The starting design is a 124-residue nanobody set against a largely helical face of its target, a PapB/FocB family fimbrial expression regulator from Escherichia. All structures and binding effects described here are computed predictions rather than measurements.

Target: MKYVIMPGEVKDNLFEGIINISSIRSEKVIMSLYDYFVLGFTRNEICSKNGINPGYLSIKIREFHDLYKKIHTIFPVNK

Starting binder: QVQLVESGGGLVQPGGSLRLSCAASGFTFNYYLMNWVRQPPGKGLEWVSAISHSMGITYYADSVEGRFTIIRDNDKKMVYLQMTSLKTEDTAVYYCARVETGRGNASLEHAEPEGQGTQVTVSS

Modelled complex:
Amino acid sequence: MKYVIMPGEVKDNLFEGIINISSIRSEKVIMSLYDYFVLGFTRNEICSKNGINPGYLSIKIREFHDLYKKIHTIFPVNK
Amino acid sequence: QVQLVESGGGLVQPGGSLRLSCAASGFTFNYYLMNWVRQPPGKGLEWVSAISHSMGITYYADSVEGRFTIIRDNDKKMVYLQMTSLKTEDTAVYYCARVETGRGNASLEHAEPEGQGTQVTVSS
Repeated sequence: MKYVIMPGEVKDNLFEGIINISSIRSEKVIMSLYDYFVLGFTRNEICSKNGINPGYLSIKIREFHDLYKKIHTIFPVNK
Repeated sequence: QVQLVESGGGLVQPGGSLRLSCAASGFTFNYYLMNWVRQPPGKGLEWVSAISHSMGITYYADSVEGRFTIIRDNDKKMVYLQMTSLKTEDTAVYYCARVETGRGNASLEHAEPEGQGTQVTVSS
């Protein structure tokens, strides 16, 4: 059972689903999480590219990851 | 059979505008981040722009940011590149390309052309 996300391993449509059930609404945060989870950019690349605070990015990565884990616990999917 | 068909190229003067189109078929369009790449005369491929399926997230090379706009119509399986303020250095064959997401190593800059491309020539 897969509860761990590697960077770049989230499919585009799953990303949208998780954002939609989250409280995350900032365009900069959403782009940064997409860069990380869907495209596999490193945190350093994302901070440099998007101007997002590293600590804040880490908090939001964890928030997204926690939702991802909850979804896969409730609805195990073969991705 | 996967097909990406580019169109809309032509000859324009510097400062002019063009809109390129890319018609996609033969694959699940919604699983892919879509790209424009270009090949200037005598040079290798150069990444231009990308757009996600979900959320409409757009990416641009520094050389085109502010002048080009990528647009995606998921219902029609079309990608567009609206180009304005064209320069002679924008002269190239333009290709759309796709990058499958969720494979752990997606790369915008390594999207490979699958169609014939469309020629854009910016010349006085």

Numbering runs sequentially along each chain, without an antibody scheme. Binder H53, S54 and T101 all hydrogen-bond to target D12. Binder M55 lies against target F15, E16 and I30, while binder L33, S52 and I57 gather around target Y34. Binder Y59 hydrogen-bonds to target D35 and joins L33, A106 and L108 around target L39. Binder G104 makes a backbone hydrogen bond with target G8.

## Mutant 1: Y31D/Y59L/E100A/N105G

Y31D/Y59L/E100A/N105G in the binder produces far looser predicted binding than the start. The mutant cannot be placed reliably on the target. Of the replaced residues, only Y59 has substantial contacts, and leucine cannot keep its hydrogen bond to target D35. That loss is a plausible cause, though the swaps are not separated.

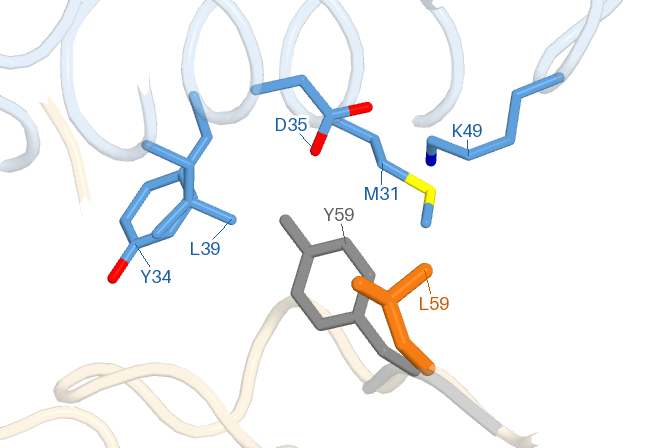
Binder Y59L, overlaid on the earlier pose near target M31, D35 and L39, with the old side chain gray, the new one orange and target residues blue. Dashes in these pictures mark polar contacts in a single prediction; the discussion ignores those that don't recur across predictions.

## Mutant 2: S54R

Carrying S54R, the binder is predicted to be far weaker than the start. Serine hydrogen-bonds to both the side chain and backbone of target D12, whereas the arginine version finds no convincing position. Although its charge complements target D12 and E16, arginine probably needs more room than this site offers.

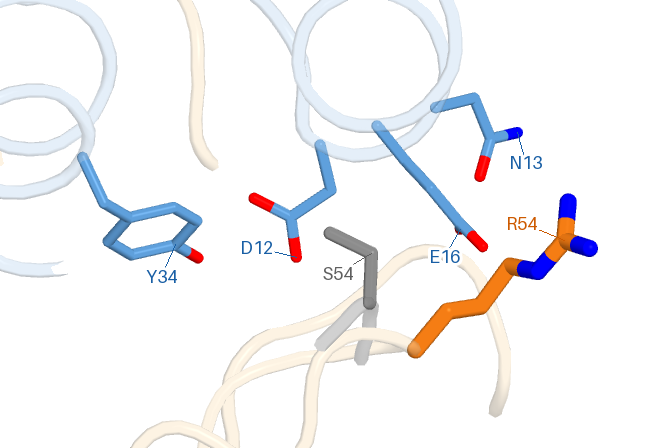
Binder S54R with target D12, N13, E16 and Y34.

## Mutant 3: L33W

With L33W, the binder is expected to bind much less tightly than the start. Leucine rests against target Y34 and L39; with tryptophan, no dependable arrangement emerges. Both are hydrophobic, so the likely problem is the size and shape of the double ring.

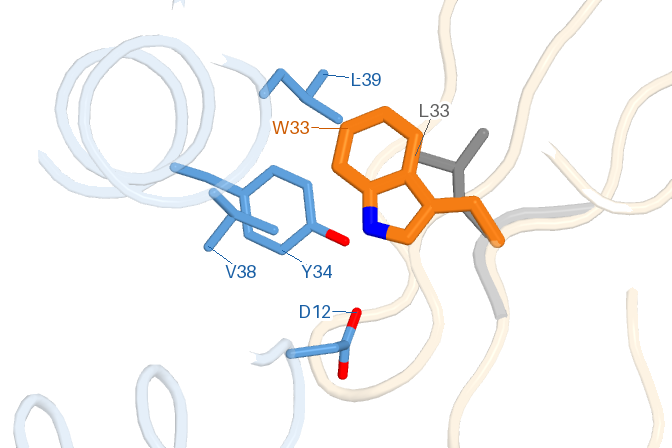
Binder L33W, overlaid on the earlier pose beside target Y34, V38 and L39.

## Mutant 4: L33G/S54T/Y59L/G104Q

When L33G/S54T/Y59L/G104Q is introduced, the modelled complex is far weaker than the starting one. All four original residues touch the target, between them holding its G8, D12, Y34, D35 and L39. The new geometry is uncertain, and no single swap can take the blame.

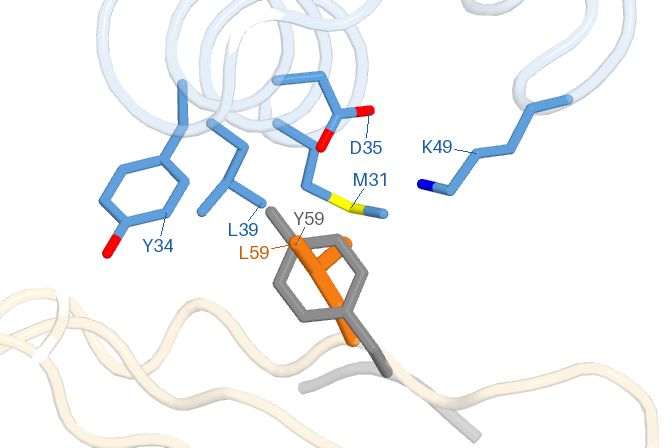
Binder Y59L with target M31, Y34, D35 and L39.

## Mutant 5: M55R

Where M55R is made, predicted affinity stays about level with the start. Arginine gives up methionine's contacts with target F15 and I30, but forms a salt bridge with target E16, touches I19 and hydrogen-bonds to N20. Elsewhere, binder S54 loses its bond to the target D12 backbone, and binder R103 approaches the like charge of target K11. Gains and losses seem to cancel, and the swap is not kept.

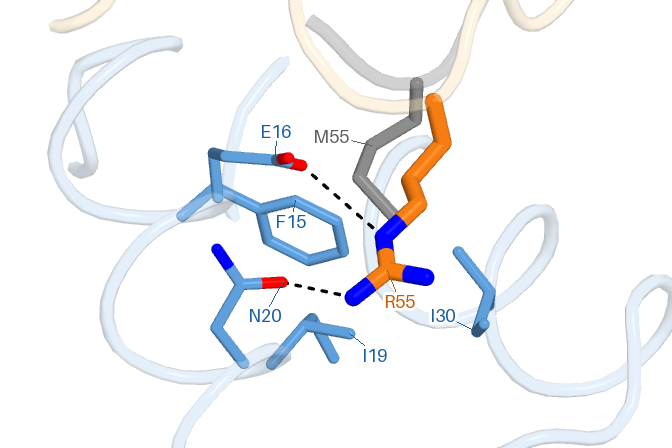
Binder M55R with target F15, E16, I19, N20 and I30.

## Mutant 6: Y31N/L33F/Y59F/T101S

Carrying Y31N/L33F/Y59F/T101S, the computed complex appears far less stable than the start. No trustworthy placement is available to explain why. Chemically, Y59F removes the hydroxyl that bonds to target D35, T101S trims a side chain touching target V38, and L33F adds bulk beside target Y34. Any of these might contribute.

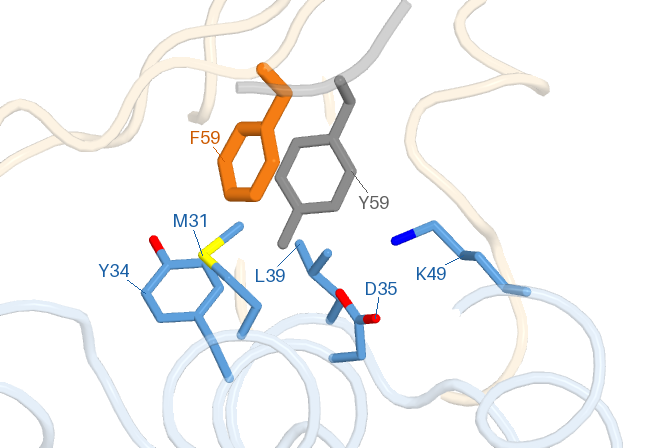
Binder Y59F with target M31, Y34, D35 and L39.

## Mutant 7: M55F

M55F in the binder produces tighter predicted binding than the start. Phenylalanine keeps methionine's contacts with target F15, E16 and I30 and also reaches I19. The ring probably covers this mostly hydrophobic patch more fully, enough to offset binder S54 losing its bond to the target D12 backbone and binder Y59 leaving target M31. M55F is carried forward.

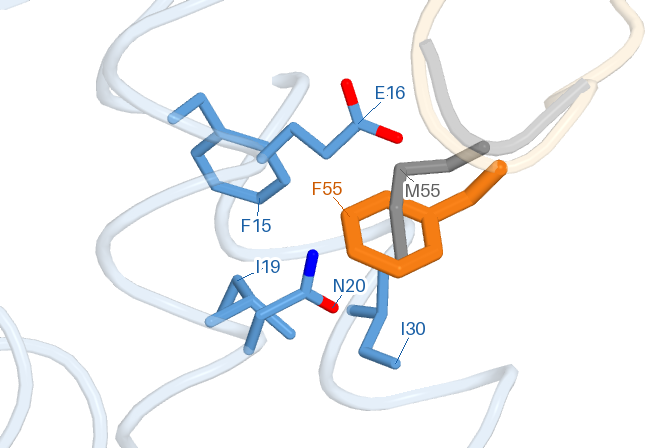
Binder M55F with target F15, E16, I19 and I30.

## Mutant 8: N30L/S54Y/G102Y/L108R

Carrying N30L/S54Y/G102Y/L108R, the binder is predicted to be far weaker than the best design so far. Its position on the target is unresolved. Tyrosines replace two small residues, S54 at target D12 and G102 beside the target's G8 to K11 loop, so crowding is a reasonable guess.

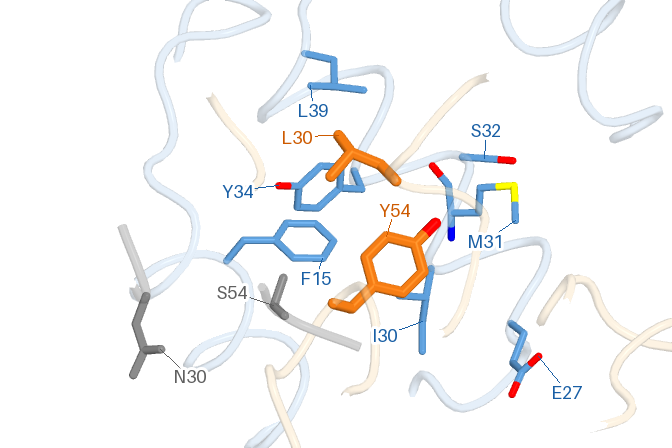
Binder S54Y and N30L with target F15, I30, M31 and Y34.

## Mutant 9: R103T/L108Y

With R103T/L108Y, the binder is expected to bind more tightly than the best design so far. Leucine only grazes target L39 and F41, while tyrosine lies against both. Position 103 remains in marginal contact with target G8. Binder S54 also regains its bond to the target D12 backbone and touches target F15 and Y34. The new aromatic contact is an appealing explanation, but removing a positive charge near target K11 may help too. Both swaps are kept.

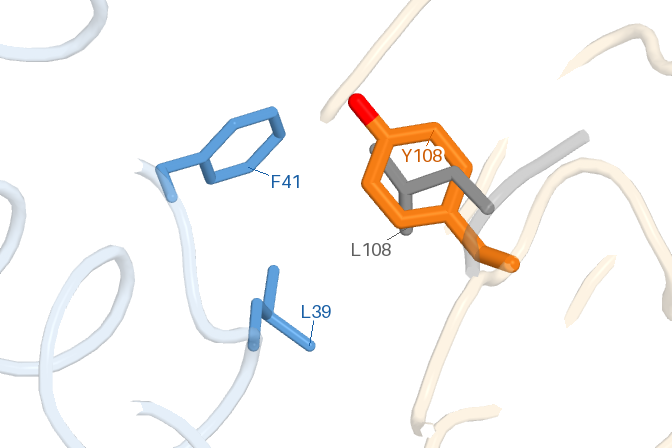
Binder L108Y with target L39 and F41.

## Mutant 10: T101W

When T101W is introduced, the modelled complex is much weaker than that of the best design so far. Threonine fits against target K11, D12 and V38 and hydrogen-bonds to the D12 backbone. Tryptophan retains only the K11 contact. Binder L33 picks up target Y34 and L39, while binder S54 loses target F15 and Y34. The large ring apparently cannot sit where threonine does.

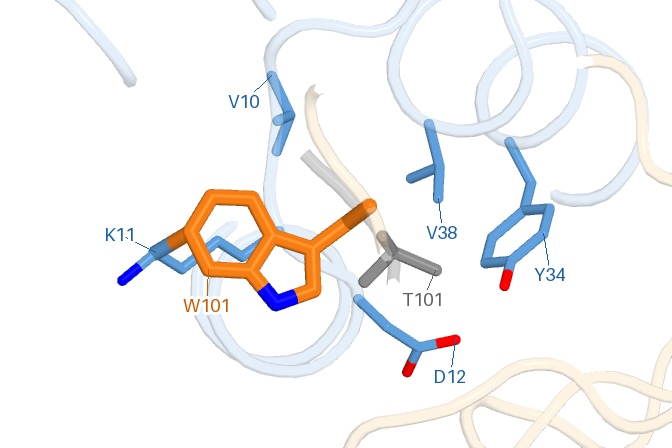
Binder T101W with target K11, D12, Y34 and V38.

## Mutant 11: H53Y/F55N/T103A/Y108V

Where H53Y/F55N/T103A/Y108V is made, predicted affinity falls far below the best design so far. The binder has no well-defined placement. The swaps remove rings from the target's F15 and F41 patches and replace a histidine bonded to target D12 and E16, so several losses may add together.

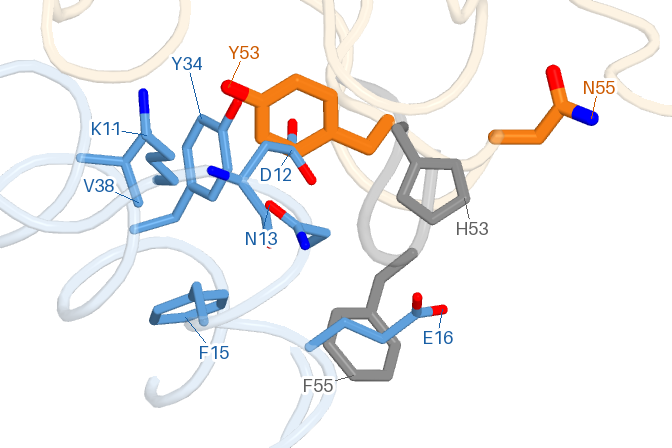
Binder H53Y and F55N, overlaid on the earlier pose near target D12, N13, F15 and E16.

## Mutant 12: S54R/Y59K/T101N/T103L

Carrying S54R/Y59K/T101N/T103L, the computed complex appears far less stable than with the best design so far. Its contacts cannot be read with confidence. S54R, already damaging alone, may be sufficient, but the binder also loses the tyrosine at target D35 and the threonine at target D12.

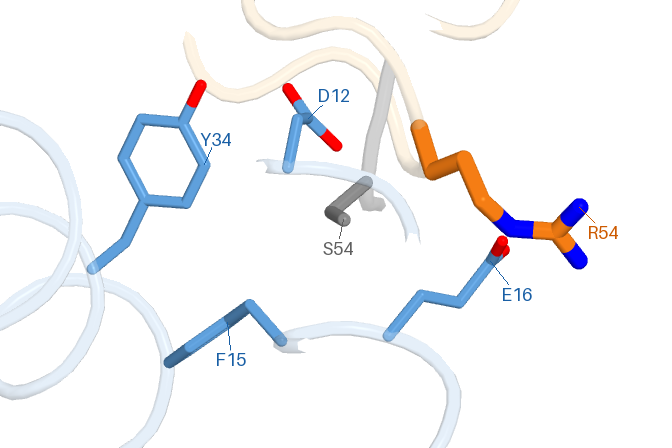
Binder S54R, overlaid on the earlier pose near target D12, F15, E16 and Y34.

## Mutant 13: F55L/G102Y

F55L/G102Y produces far looser predicted binding than the best design so far. No reliable bound arrangement emerges. Leucine may cover target F15, I19 and I30 less well than phenylalanine, and tyrosine may crowd the target loop that glycine only brushes. This pairing cannot distinguish the two effects.

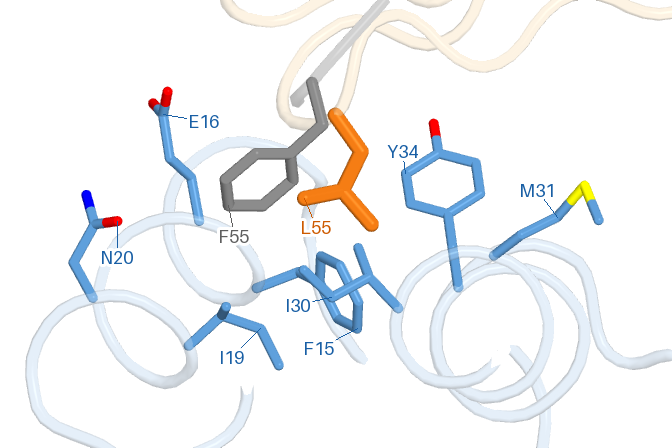
Binder F55L, overlaid on the earlier pose near target F15, E16, I19 and I30.

## Mutant 14: Y31H/H53K/T101Q/Y108F

Carrying Y31H/H53K/T101Q/Y108F, the binder is predicted to be weaker than the best design so far. Binder K53 forms salt bridges with target D12 and E16, where histidine makes hydrogen bonds. However, binder Q101 bonds to target Y34 instead of the D12 backbone, which binder S54 also releases. Binder F108 loses target L39, and H31 only skims target N13. New salt bridges evidently need not outweigh losses elsewhere.

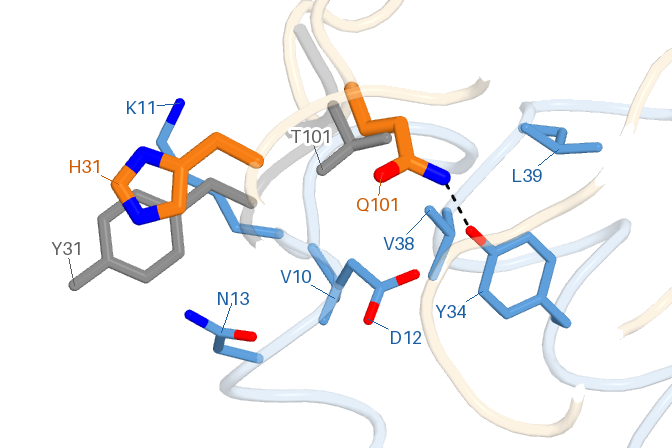
Binder T101Q and Y31H with target D12, N13, Y34 and V38.

## Mutant 15: N30D/Y31D/I57F/S107R

With N30D/Y31D/I57F/S107R, the binder is expected to bind more tightly than the best design so far. Binder S107 has no steady contact, but arginine forms a salt bridge with target E45, lies along G40 and F41, and makes a backbone hydrogen bond with L39. Binder D31 trades tyrosine's contact with target N13 for a salt bridge with K11. Binder F57 keeps target M31 and Y34 and adds I30, while binder D30 stays peripheral.

Charge pairing and broader hydrophobic contact probably share the credit, and all four swaps are kept. Y31D also appears in mutant 1, a reminder that a group's outcome says little about each member.

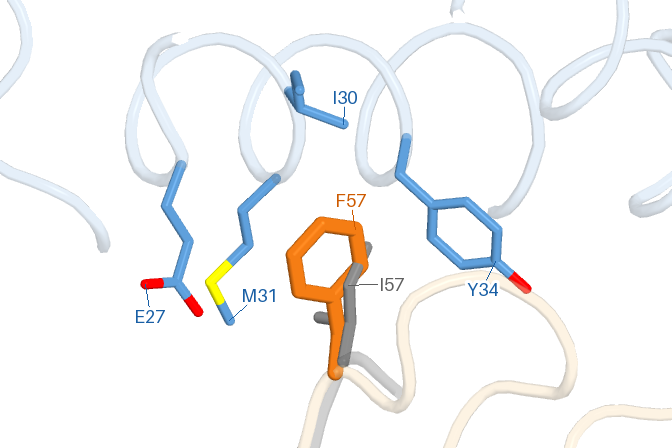
Binder I57F with target E27, I30, M31 and Y34.

## Mutant 16: D30S/S52Y/F57W/G104Q

When D30S/S52Y/F57W/G104Q is introduced, the modelled complex is far weaker than that of the best design so far. How it sits is unclear. Enlarging binder S52 and F57 together could overfill the space around target Y34, and replacing the flexible G104 could disturb its backbone bond to target G8.

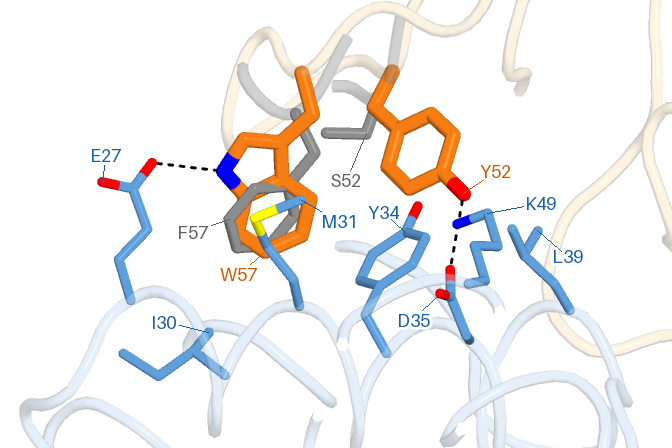
Binder F57W and S52Y with target I30, M31, Y34 and D35.

## Mutant 17: D30N/D31N/F55H/A106L

Where D30N/D31N/F55H/A106L is made, predicted affinity drops steeply from the best design so far. The binder's neutral N31 loses the salt bridge to target K11. Its more polar H55 hydrogen-bonds to target E16 but gives up F15 and I19. Binder L106 loses alanine's contact with target L39, and neighbouring R107 loses its backbone bond there. The cost may be spread across these sites.

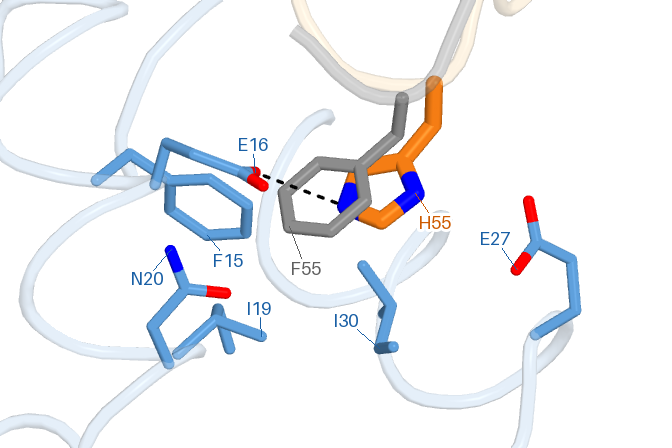
Binder F55H with target F15, E16, I19 and I30.

## Mutant 18: G102M

Carrying G102M, the computed complex appears far less stable than with the best design so far. Glycine lightly brushes target G8 through K11, while methionine rests against K11. These contacts do not explain so large a loss. Perhaps the binder's loop needs glycine's small size or backbone freedom.

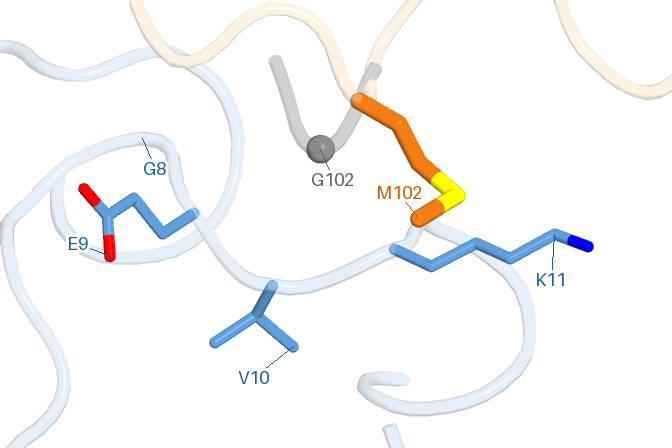
Binder G102M with target G8, E9, V10 and K11.

## The best design and what the target wants

The best design overall is mutant 15, which carries N30D/Y31D/M55F/I57F/R103T/S107R/L108Y and is predicted to bind far better than the start.

Final binder: QVQLVESGGGLVQPGGSLRLSCAASGFTFDDYLMNWVRQPPGKGLEWVSAISHSFGFTYYADSVEGRFTIIRDNDKKMVYLQMTSLKTEDTAVYYCARVETGTGNARYEHAEPEGQGTQVTVSS

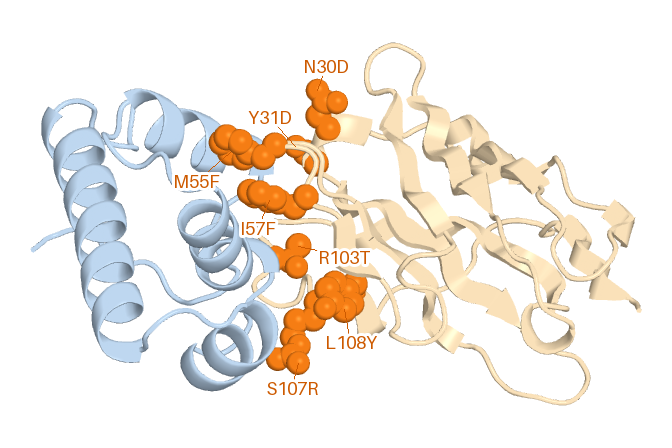
The whole final complex, with the target pale blue, the binder pale orange and side chains that differ from the start as orange spheres.

The predictions favor a compact hydrogen-bonding group around target D12, supplied by binder H53, S54 and T101. Around it they favor aromatic rings on hydrophobic surfaces: binder F55 on target F15, I19 and I30, binder F57 on target I30, M31 and Y34, and binder Y108 on target L39 and F41. Binder Y59 offers both a ring and a hydroxyl for target D35. Complementary charges complete the interface, with binder D31 and E100 at target K11 and binder R107 at target E45. Among the retained swaps, only M55F is tested alone; the others are supported as groups.

The predictions argue against bulk at binder positions 33, 54, 101 and 102, where single swaps to larger residues are each very costly, and favor keeping leucine, serine, threonine and glycine, respectively. Replacing binder Y59 or G104 also looks risky, though that evidence comes only from combined swaps. A new salt bridge brings no predicted gain in the mutants that also surrender hydrophobic contact and bonds to the target D12 backbone. The favored binder keeps its small central residues and adds rings and matched charges around them.